Target: a bacteriophage protein from Burkholderiaceae.

Target sequence: MKSNLLRRIAAFFLGCDLNAEIRVLHRWRREEDDVRAVRVETVVNGQRKRVTLYRHAPGAWSPMPL

Starting binder sequence: SRQQRYLNFLQNILNGLAKLIERVKKAKKGKKKMAQDVLEIVDYAKKQIRIFIKRLLKDAKSKKELKEVKSKRKYFKKTLKRNMKELKKLRNQ

Computed backbone of the complex, before any changes:
């Protein structure tokens, strides 16, 4: 469930098919507040699209760094 | 301003949802599955609105800012309610 939701949130912000394959490029935790971050990628028509998402609450991944 | 960045972010979520709903309407196959997937994004959007609006209401420093946040909250909630109703219809086609 979590990985399915994160994938759909990522696809939504990448503007691609909600069922598109999403690759995780990097995972880390911010030093200042321990917020989890992930950078993800999809390829659409030969173009790499990437977004960084921050977990500000359970199930609340967002591209806003806050 | 921080208020405008947050309100713009929430508006962008609604714009993305509108595009997804149009894709469900145009789909030749799999409308029920597509509508179900988009309804999950509606639920996510409701959570984002709650989180960000709560912060803006707490941080508003003027009557003008507070009025804008409350007005946008009403608009966002109405839009999501309408989107949810439409997606449920599409799910049942």
């Amino acid at each position: 469930m979590k990985s399915n939701l994160l994938r759909r949130i990522a696809a939504f912000f990448l503007g691609c098919d909600l069922n598109a394959e999403i690759r995780v490029l990097h995972r880390w935790r911010r030093e200042e507040d321990d917020v989890r971050a992930v950078r993800v990628e999809t390829v659409v028509n030969g173009q790499r699209k990437r977004v960084t998402l921050y977990r500000h609450a359970p199930g609340a991944w967002s591209p806003m760094p806050l | 301003s921080r208020q405008q960045r947050y309100l713009n972010f929430l508006q962008n979520i609604l714009n993305g949802l509108a595009k997804l709903i149009e894709r469900v309407k145009k789909a030749k196959k799999g409308k029920k599955k597509m509508a179900q997937d988009v309804l999950e994004i509606v639920d996510y959007a409701k959570k984002q609105i709650r989180i960000f609006i709560k912060r803006l209401l707490k941080d508003a420093k003027s009557k003008k800012e507070l009025k804008e946040v409350k007005s946008k909250r009403k608009y966002f909630k109405k839009t999501l309610k309408r989107n949810m109703k439409e997606l449920k219809k599409l799910r049942n086609q």

All structures and effects on binding described here were predicted computationally, not measured.

## Mutant 1: G16F

The starting binder served as the first reference, the best design so far against which a mutant was compared. G16F replaced its Gly16, a helix 1 residue that only grazed target Phe12. The predicted effect on binding was a large reduction. The mutant could not be placed on the target with confidence, so no new contacts could be assigned. An added ring may have been hard to accommodate in this version of the interface. Gly16 was kept.

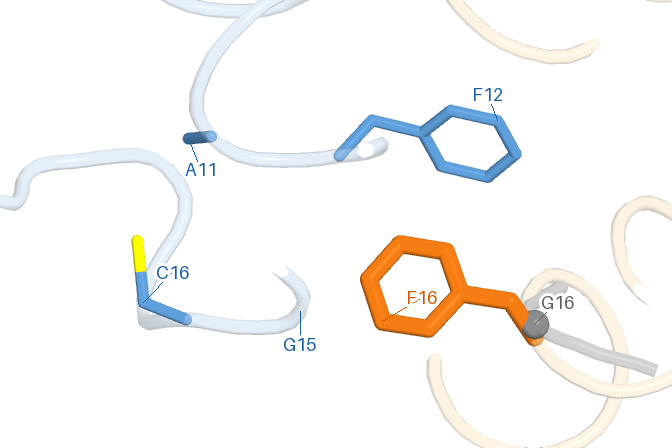
G16F beside target Ala11, Phe12, Gly15 and Cys16, with the old residue in gray, the new side chain in orange and the target's residues in blue. In every panel, a dashed line is a polar contact in that particular model; the description keeps to bonds found in a majority of the models.

## Mutant 2: Y6G

Binder Tyr6, in helix 1, lay against target Met64 and Leu66. In the presence of Y6G, modelled binding appeared greatly diminished, and no reliable bound arrangement emerged. Glycine removes the whole side chain and tends to destabilize helices, and either effect could have hurt the starting design. The mutation was dropped.

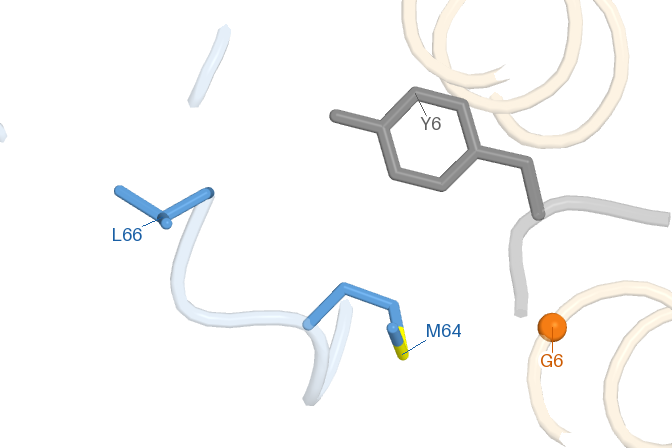
Y6G with target Met64 and Leu66.

## Mutant 3: L17F

Leu17, in binder helix 1, made only marginal contact with target Phe12. Introducing L17F sharply decreased the predicted affinity and left the binder's position on the target uncertain. A rigid ring may not have fitted the space that leucine occupied. The starting design remained the reference.

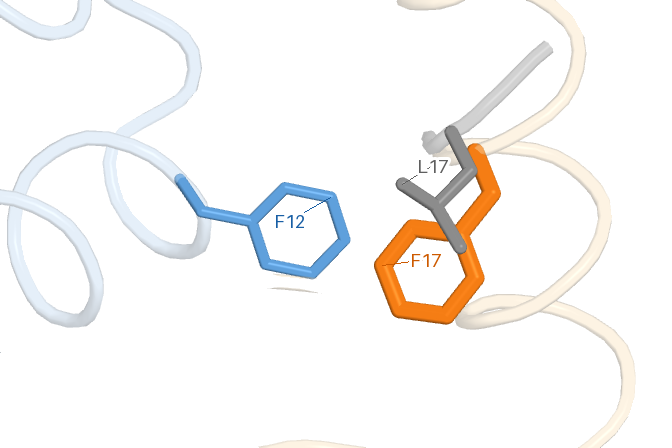
L17F next to target Phe12.

## Mutant 4: Y44N

Binder Tyr44, in helix 2, packed against target Ile9 and Phe13 and hydrogen-bonded to the backbone of target Trp61. With Y44N, computed binding was greatly enhanced.

Asn44 gave up target Phe13 but kept the Ile9 contact and the hydrogen bond to Trp61. Elsewhere, binder Tyr6 gained a hydrogen bond to the backbone of target Pro65, binder Leu17 settled onto target Phe12, and binder Lys47 reached target Ala60. Binder Asp37 lost its hydrogen bond to target Asn19, and binder Ile41 its contact with target Arg8.

Asparagine's short amide is well suited to bonding with the exposed backbone of a strand. It probably satisfied target Trp61 with much less bulk than tyrosine, letting both binder helices seat better. Y44N was carried forward in the new reference.

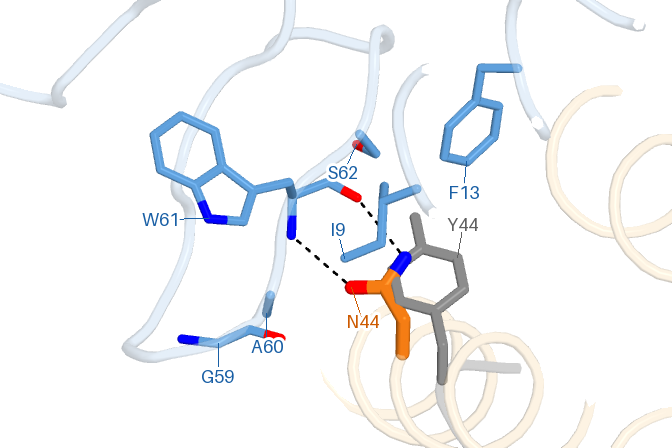
Y44N among target Ile9, Phe13, Ala60, Trp61 and Ser62.

## Mutant 5: L17F on the Y44N background

L17F was tried again, now that binder Leu17 rested fully against target Phe12. The variant's predicted affinity was far lower than that of the reference, and again there was no trustworthy model of the complex. The same result on both backgrounds suggested that the ring itself was a poor fit at this position. Leu17 stayed.

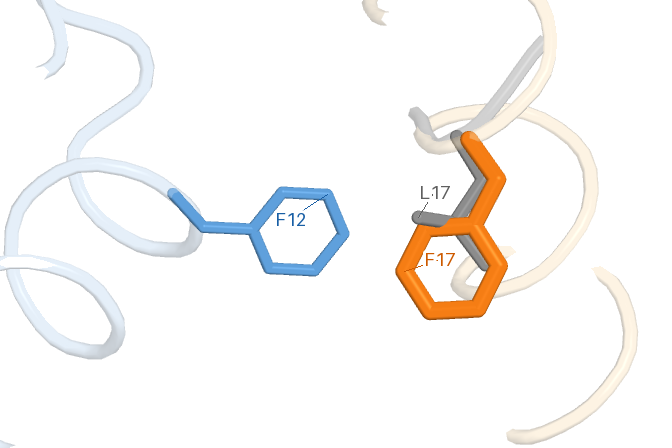
L17F in the Y44N binder, with target Phe12.

## Mutant 6: R23Q

Arg23, late in binder helix 1, had no stable contact with the target. Judged against the reference, the computed effect of R23Q on binding was neutral. Gln23 made no lasting contact either, so the positive charge seemed dispensable here. The mutation was not retained.

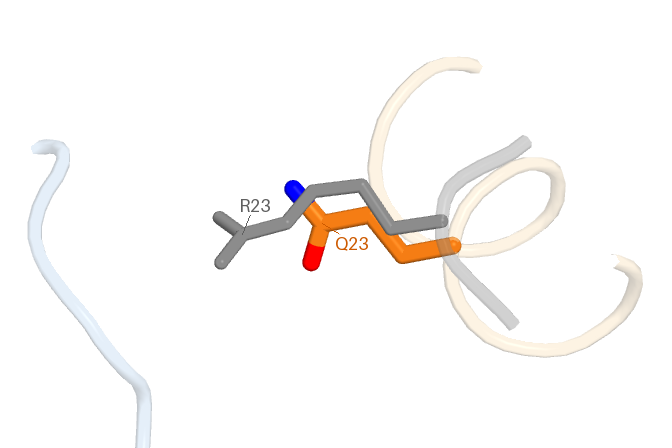
R23Q, with no target residue near enough to show.

## Mutant 7: R55Y

Binder Arg55, in helix 2, just brushed Leu66, the last residue of the target sequence. In the presence of R55Y, predicted binding appeared much weaker, and the mutant had no dependable placement on the target. So light a contact did not explain so large a loss, though a stiff aromatic ring may have suited the site less than a flexible, charged chain. Arg55 was kept.

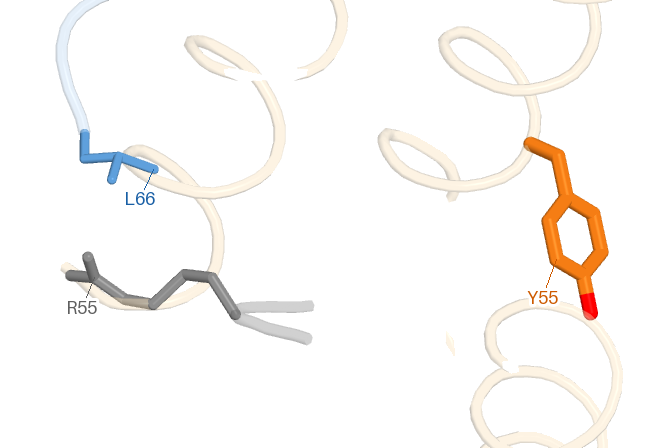
R55Y laid onto the earlier design's pose, beside target Leu66.

## Mutant 8: Q48V

Gln48, a turn along binder helix 2 from Asn44, hydrogen-bonded to the backbone of target Trp61 and to target Ser62, against which it also packed. Introducing Q48V increased the binder's predicted affinity.

Val48 lost those hydrogen bonds and sat against target Ala60 and Ser62. Binder Ile41 regained its contact with target Arg8, and binder Lys33 no longer held its positive charge close to that arginine, while binder Ile51 lost contact with target Leu66.

Interface hydrogen bonds must repay the cost of taking polar groups out of water, so a compact nonpolar side chain may have been the better match for this strand. Reduced charge repulsion could also have helped. Y44N/Q48V became the reference.

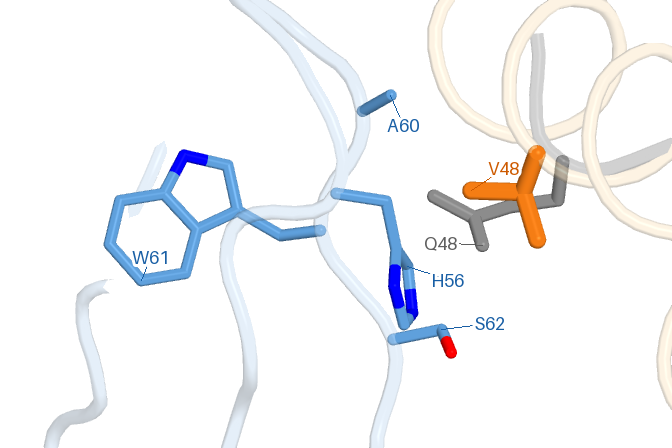
Q48V with target His56, Ala60, Trp61 and Ser62.

## Mutant 9: L20V

Binder Leu20, in helix 1, touched target Phe12 and Leu18. With L20V, modelled binding was preserved. The shorter valine still met Phe12 but no longer reached Leu18, which suggested that this contact added little. The reference kept Leu20.

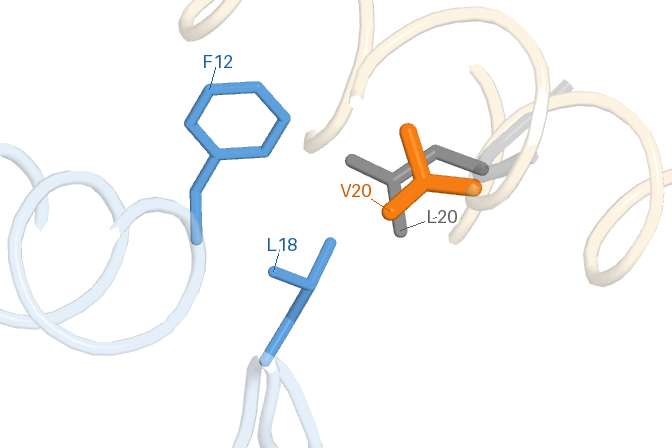
L20V with target Phe12 and Leu18.

## Mutant 10: L17M

L17M placed an unbranched side chain where binder Leu17 packed against target Phe12. The variant's expected affinity seemed about the same as that of the reference. Met17 only skimmed Phe12, while binder Asn44 gained a hydrogen bond to the backbone of target Ala60. Flexible methionine could presumably adapt to a space that phenylalanine could not. The mutation was not carried forward.

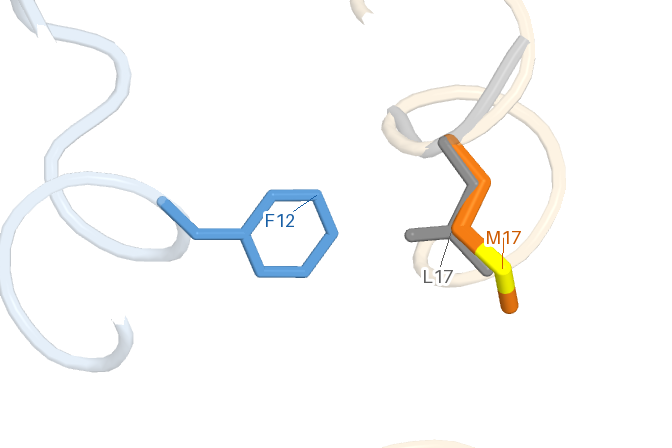
L17M beside target Phe12.

## Mutant 11: D37E

Asp37, in binder helix 2, lay against target Arg8 and formed a salt bridge with it. The predicted effect of D37E on binding was neutral. Glu37, longer by a methylene group, stayed in contact with Arg8 but lost the salt bridge. A negative charge nearby may have been enough without the exact pairing. Asp37 was retained.

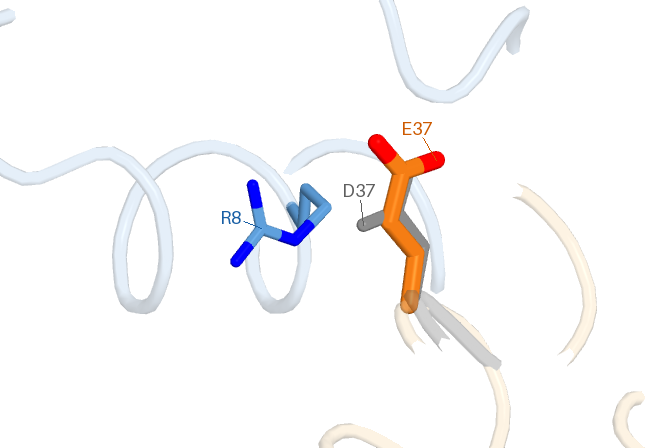
D37E next to target Arg8.

## Mutant 12: G16Y

Binder Gly16 still made only glancing contact with target Phe12. In the presence of G16Y, computed binding appeared unaffected. Tyr16 packed against target Phe12 and Gly15, but binder Leu20 lost target Leu18 and binder Ile41 lost target Arg8, so gains and losses may have cancelled.

Position 16 could therefore hold an aromatic ring, despite the result with G16F. Both the side chain and the background differed between those mutants, so the cause of the contrast could not be isolated. The reference was unchanged.

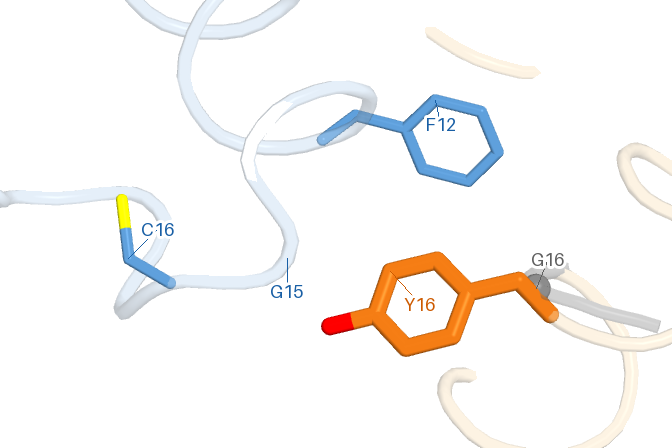
G16Y with target Phe12, Gly15 and Cys16.

## Mutant 13: L14V

Leu14, in binder helix 1, did not consistently touch the target. Introducing L14V left the predicted affinity essentially unchanged. Val14 also stayed out of the interface, and its lower helix propensity was apparently tolerated. Leu14 was kept.

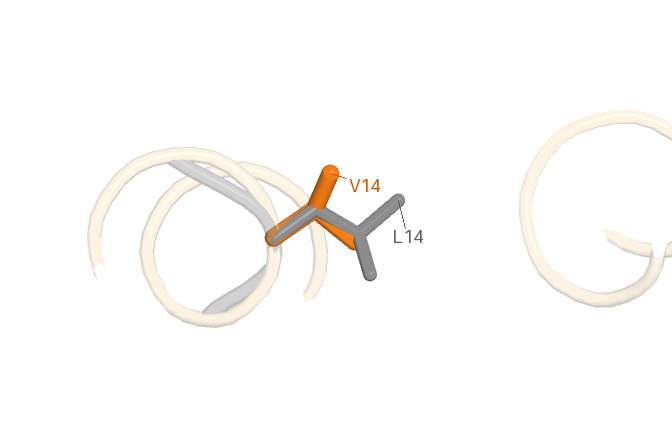
L14V, with no target residue close enough to draw.

## Mutant 14: V69I

Val69 sat in binder helix 3, without any persistent target contact. With V69I, modelled binding was preserved. Ile69 did not engage the target either, which probably explained why a little extra bulk made no difference. The mutation was set aside.

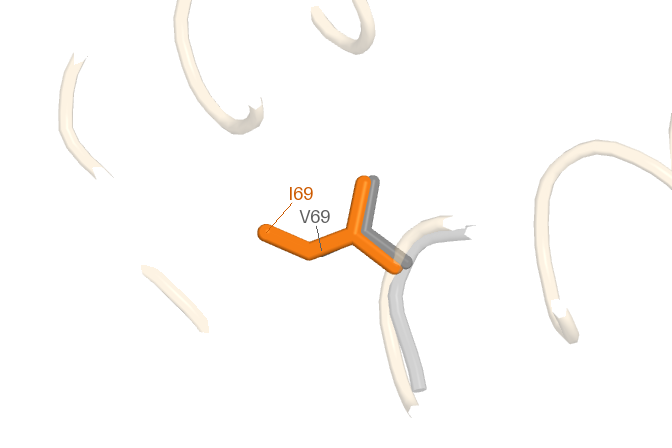
V69I, with no target residue in drawing range.

## Mutant 15: A27R

Binder Ala27 lay in the loop between helices 1 and 2 and had no regular partner on the target. The A27R variant's computed affinity seemed to match that of the reference. Despite its length and charge, Arg27 found no partner either, likely because the loop was too far from the target. Ala27 stayed.

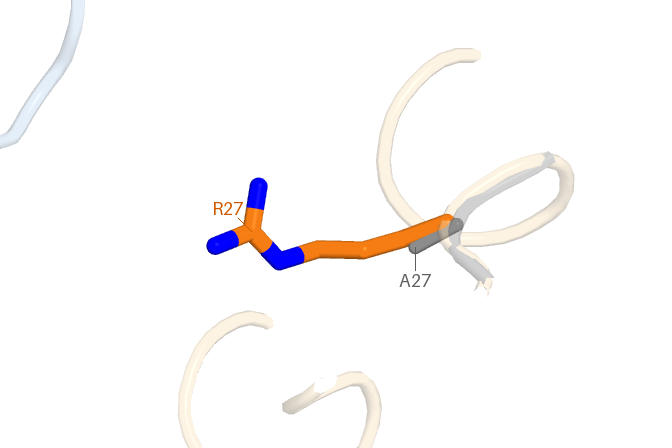
A27R, with no target residue nearby to display.

## Mutant 16: Y6E

In the reference, binder Tyr6 packed against target Met64 and Leu66 and hydrogen-bonded to the backbone of target Pro65. The predicted effect of Y6E on binding was neutral. Glu6 held no stable contact with the target, while binder Ile51 picked up target Leu66.

This contrasted with Y6G. Glutamate supports a helix better than glycine does, Ile51 may have compensated, and the Y44N/Q48V interface may have depended less on position 6. The mutants did not separate these explanations. Tyr6 was retained.

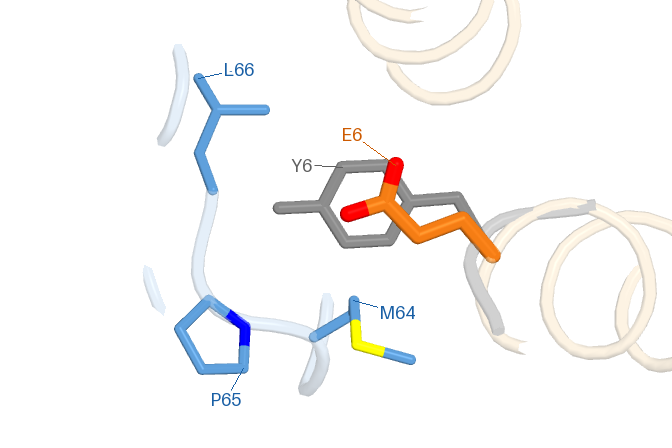
Y6E with target Met64, Pro65 and Leu66.

## Mutant 17: Y6F

Y6F removed only the hydroxyl from binder Tyr6, the residue that contacted target Met64, Pro65 and Leu66. In its presence, modelled binding appeared unaffected. Phe6 kept the packing against Met64 and Leu66 but lacked the hydrogen bond to Pro65, implying that this bond contributed little. The reference stood.

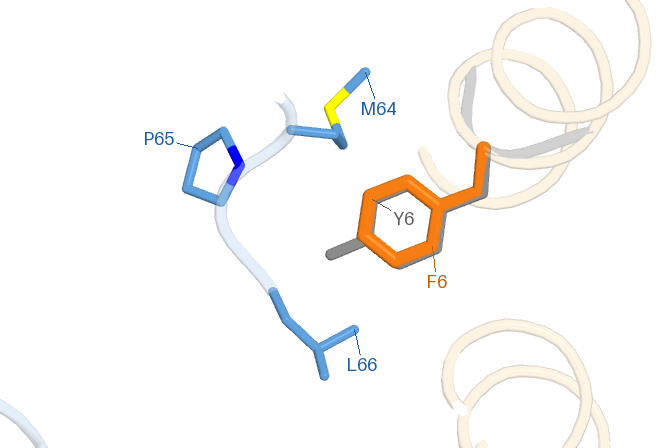
Y6F beside target Met64, Pro65 and Leu66.

## Mutant 18: K29S

Lys29, in the same binder loop as Ala27, made no sustained contact with the target. Introducing K29S left the expected affinity about where it was. Ser29 likewise stayed clear of the target, so neither length nor charge seemed to matter there. The mutation was not adopted.

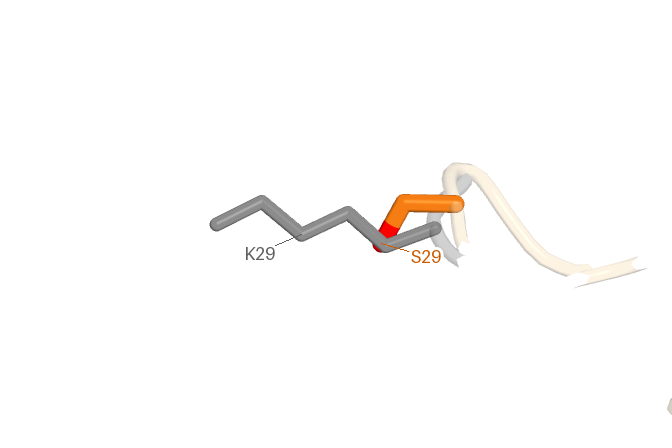
K29S, with no target residue close enough to appear.

## Mutant 19: R55K

In the reference, binder Arg55 rested against target Leu66. With R55K, predicted binding was preserved, and Lys55 made the same contact. Lysine shares arginine's positive charge and flexible aliphatic stem, and either could explain why it was tolerated where tyrosine, on an earlier background, was not. Arg55 was kept.

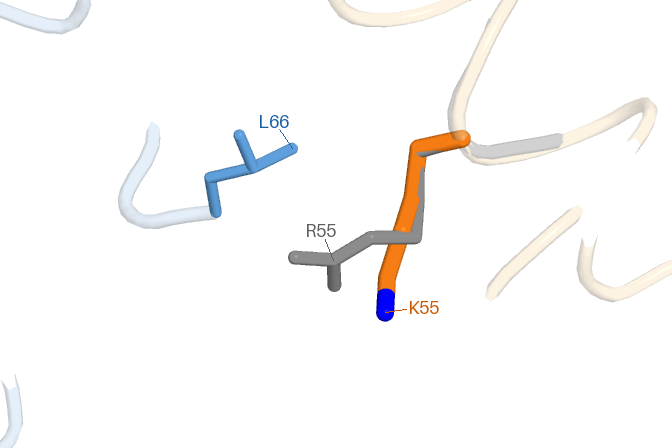
R55K next to target Leu66.

## Final design

The best design overall was Y44N/Q48V. Its interface was modelled with confidence, and its predicted binding was far better than that of the starting binder.

Final binder sequence: SRQQRYLNFLQNILNGLAKLIERVKKAKKGKKKMAQDVLEIVDNAKKVIRIFIKRLLKDAKSKKELKEVKSKRKYFKKTLKRNMKELKKLRNQ

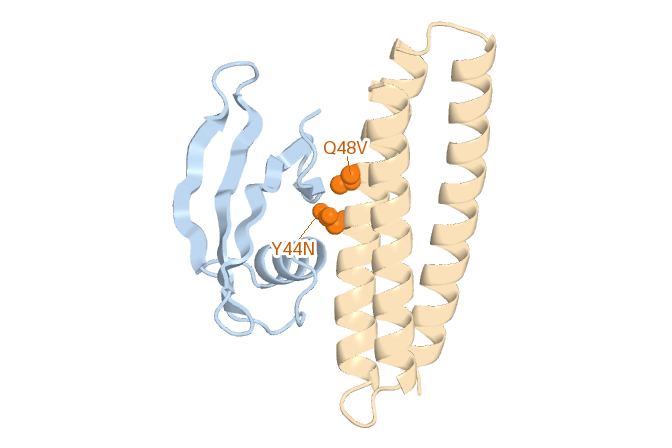
The whole final complex, with the target in pale blue, the binder in pale orange and the side chains changed by Y44N/Q48V as orange spheres.

## What the predictions favored

The favored binder covered the target's hydrophobic surface with helices 1 and 2. Binder Phe9, Ile13, Leu17, Leu20 and Ile41 met the patch formed by target Phe12, Phe13 and Leu18. Binder Tyr6, Phe9, Phe52 and Arg55 lay along the target's tail from Pro63 to Leu66, and binder Ile51 and Phe52 touched target His56. The binder's acidic Asp37 and Glu40 paired with target Arg8. Several of these positions were never mutated, so their importance was inferred from contacts alone.

Facing the target strand from Ala60 to Ser62, the predictions favored compact side chains: a short polar one at binder position 44 that could still bond to the backbone, and a small nonpolar one at 48. Position 17 suited leucine or methionine, and 55 a long, flexible, basic residue. On the final background, position 37 accepted either acidic residue, 20 accepted a smaller aliphatic one, and 6 did not require its ring. Mutations outside the interface brought no predicted gain.

The choices to avoid, by these predictions, were the larger tyrosine at 44 and glutamine at 48, phenylalanine at 17 and tyrosine at 55. Glycine at 6 and phenylalanine at 16 were also strongly disfavored, though each was tested only in the starting binder.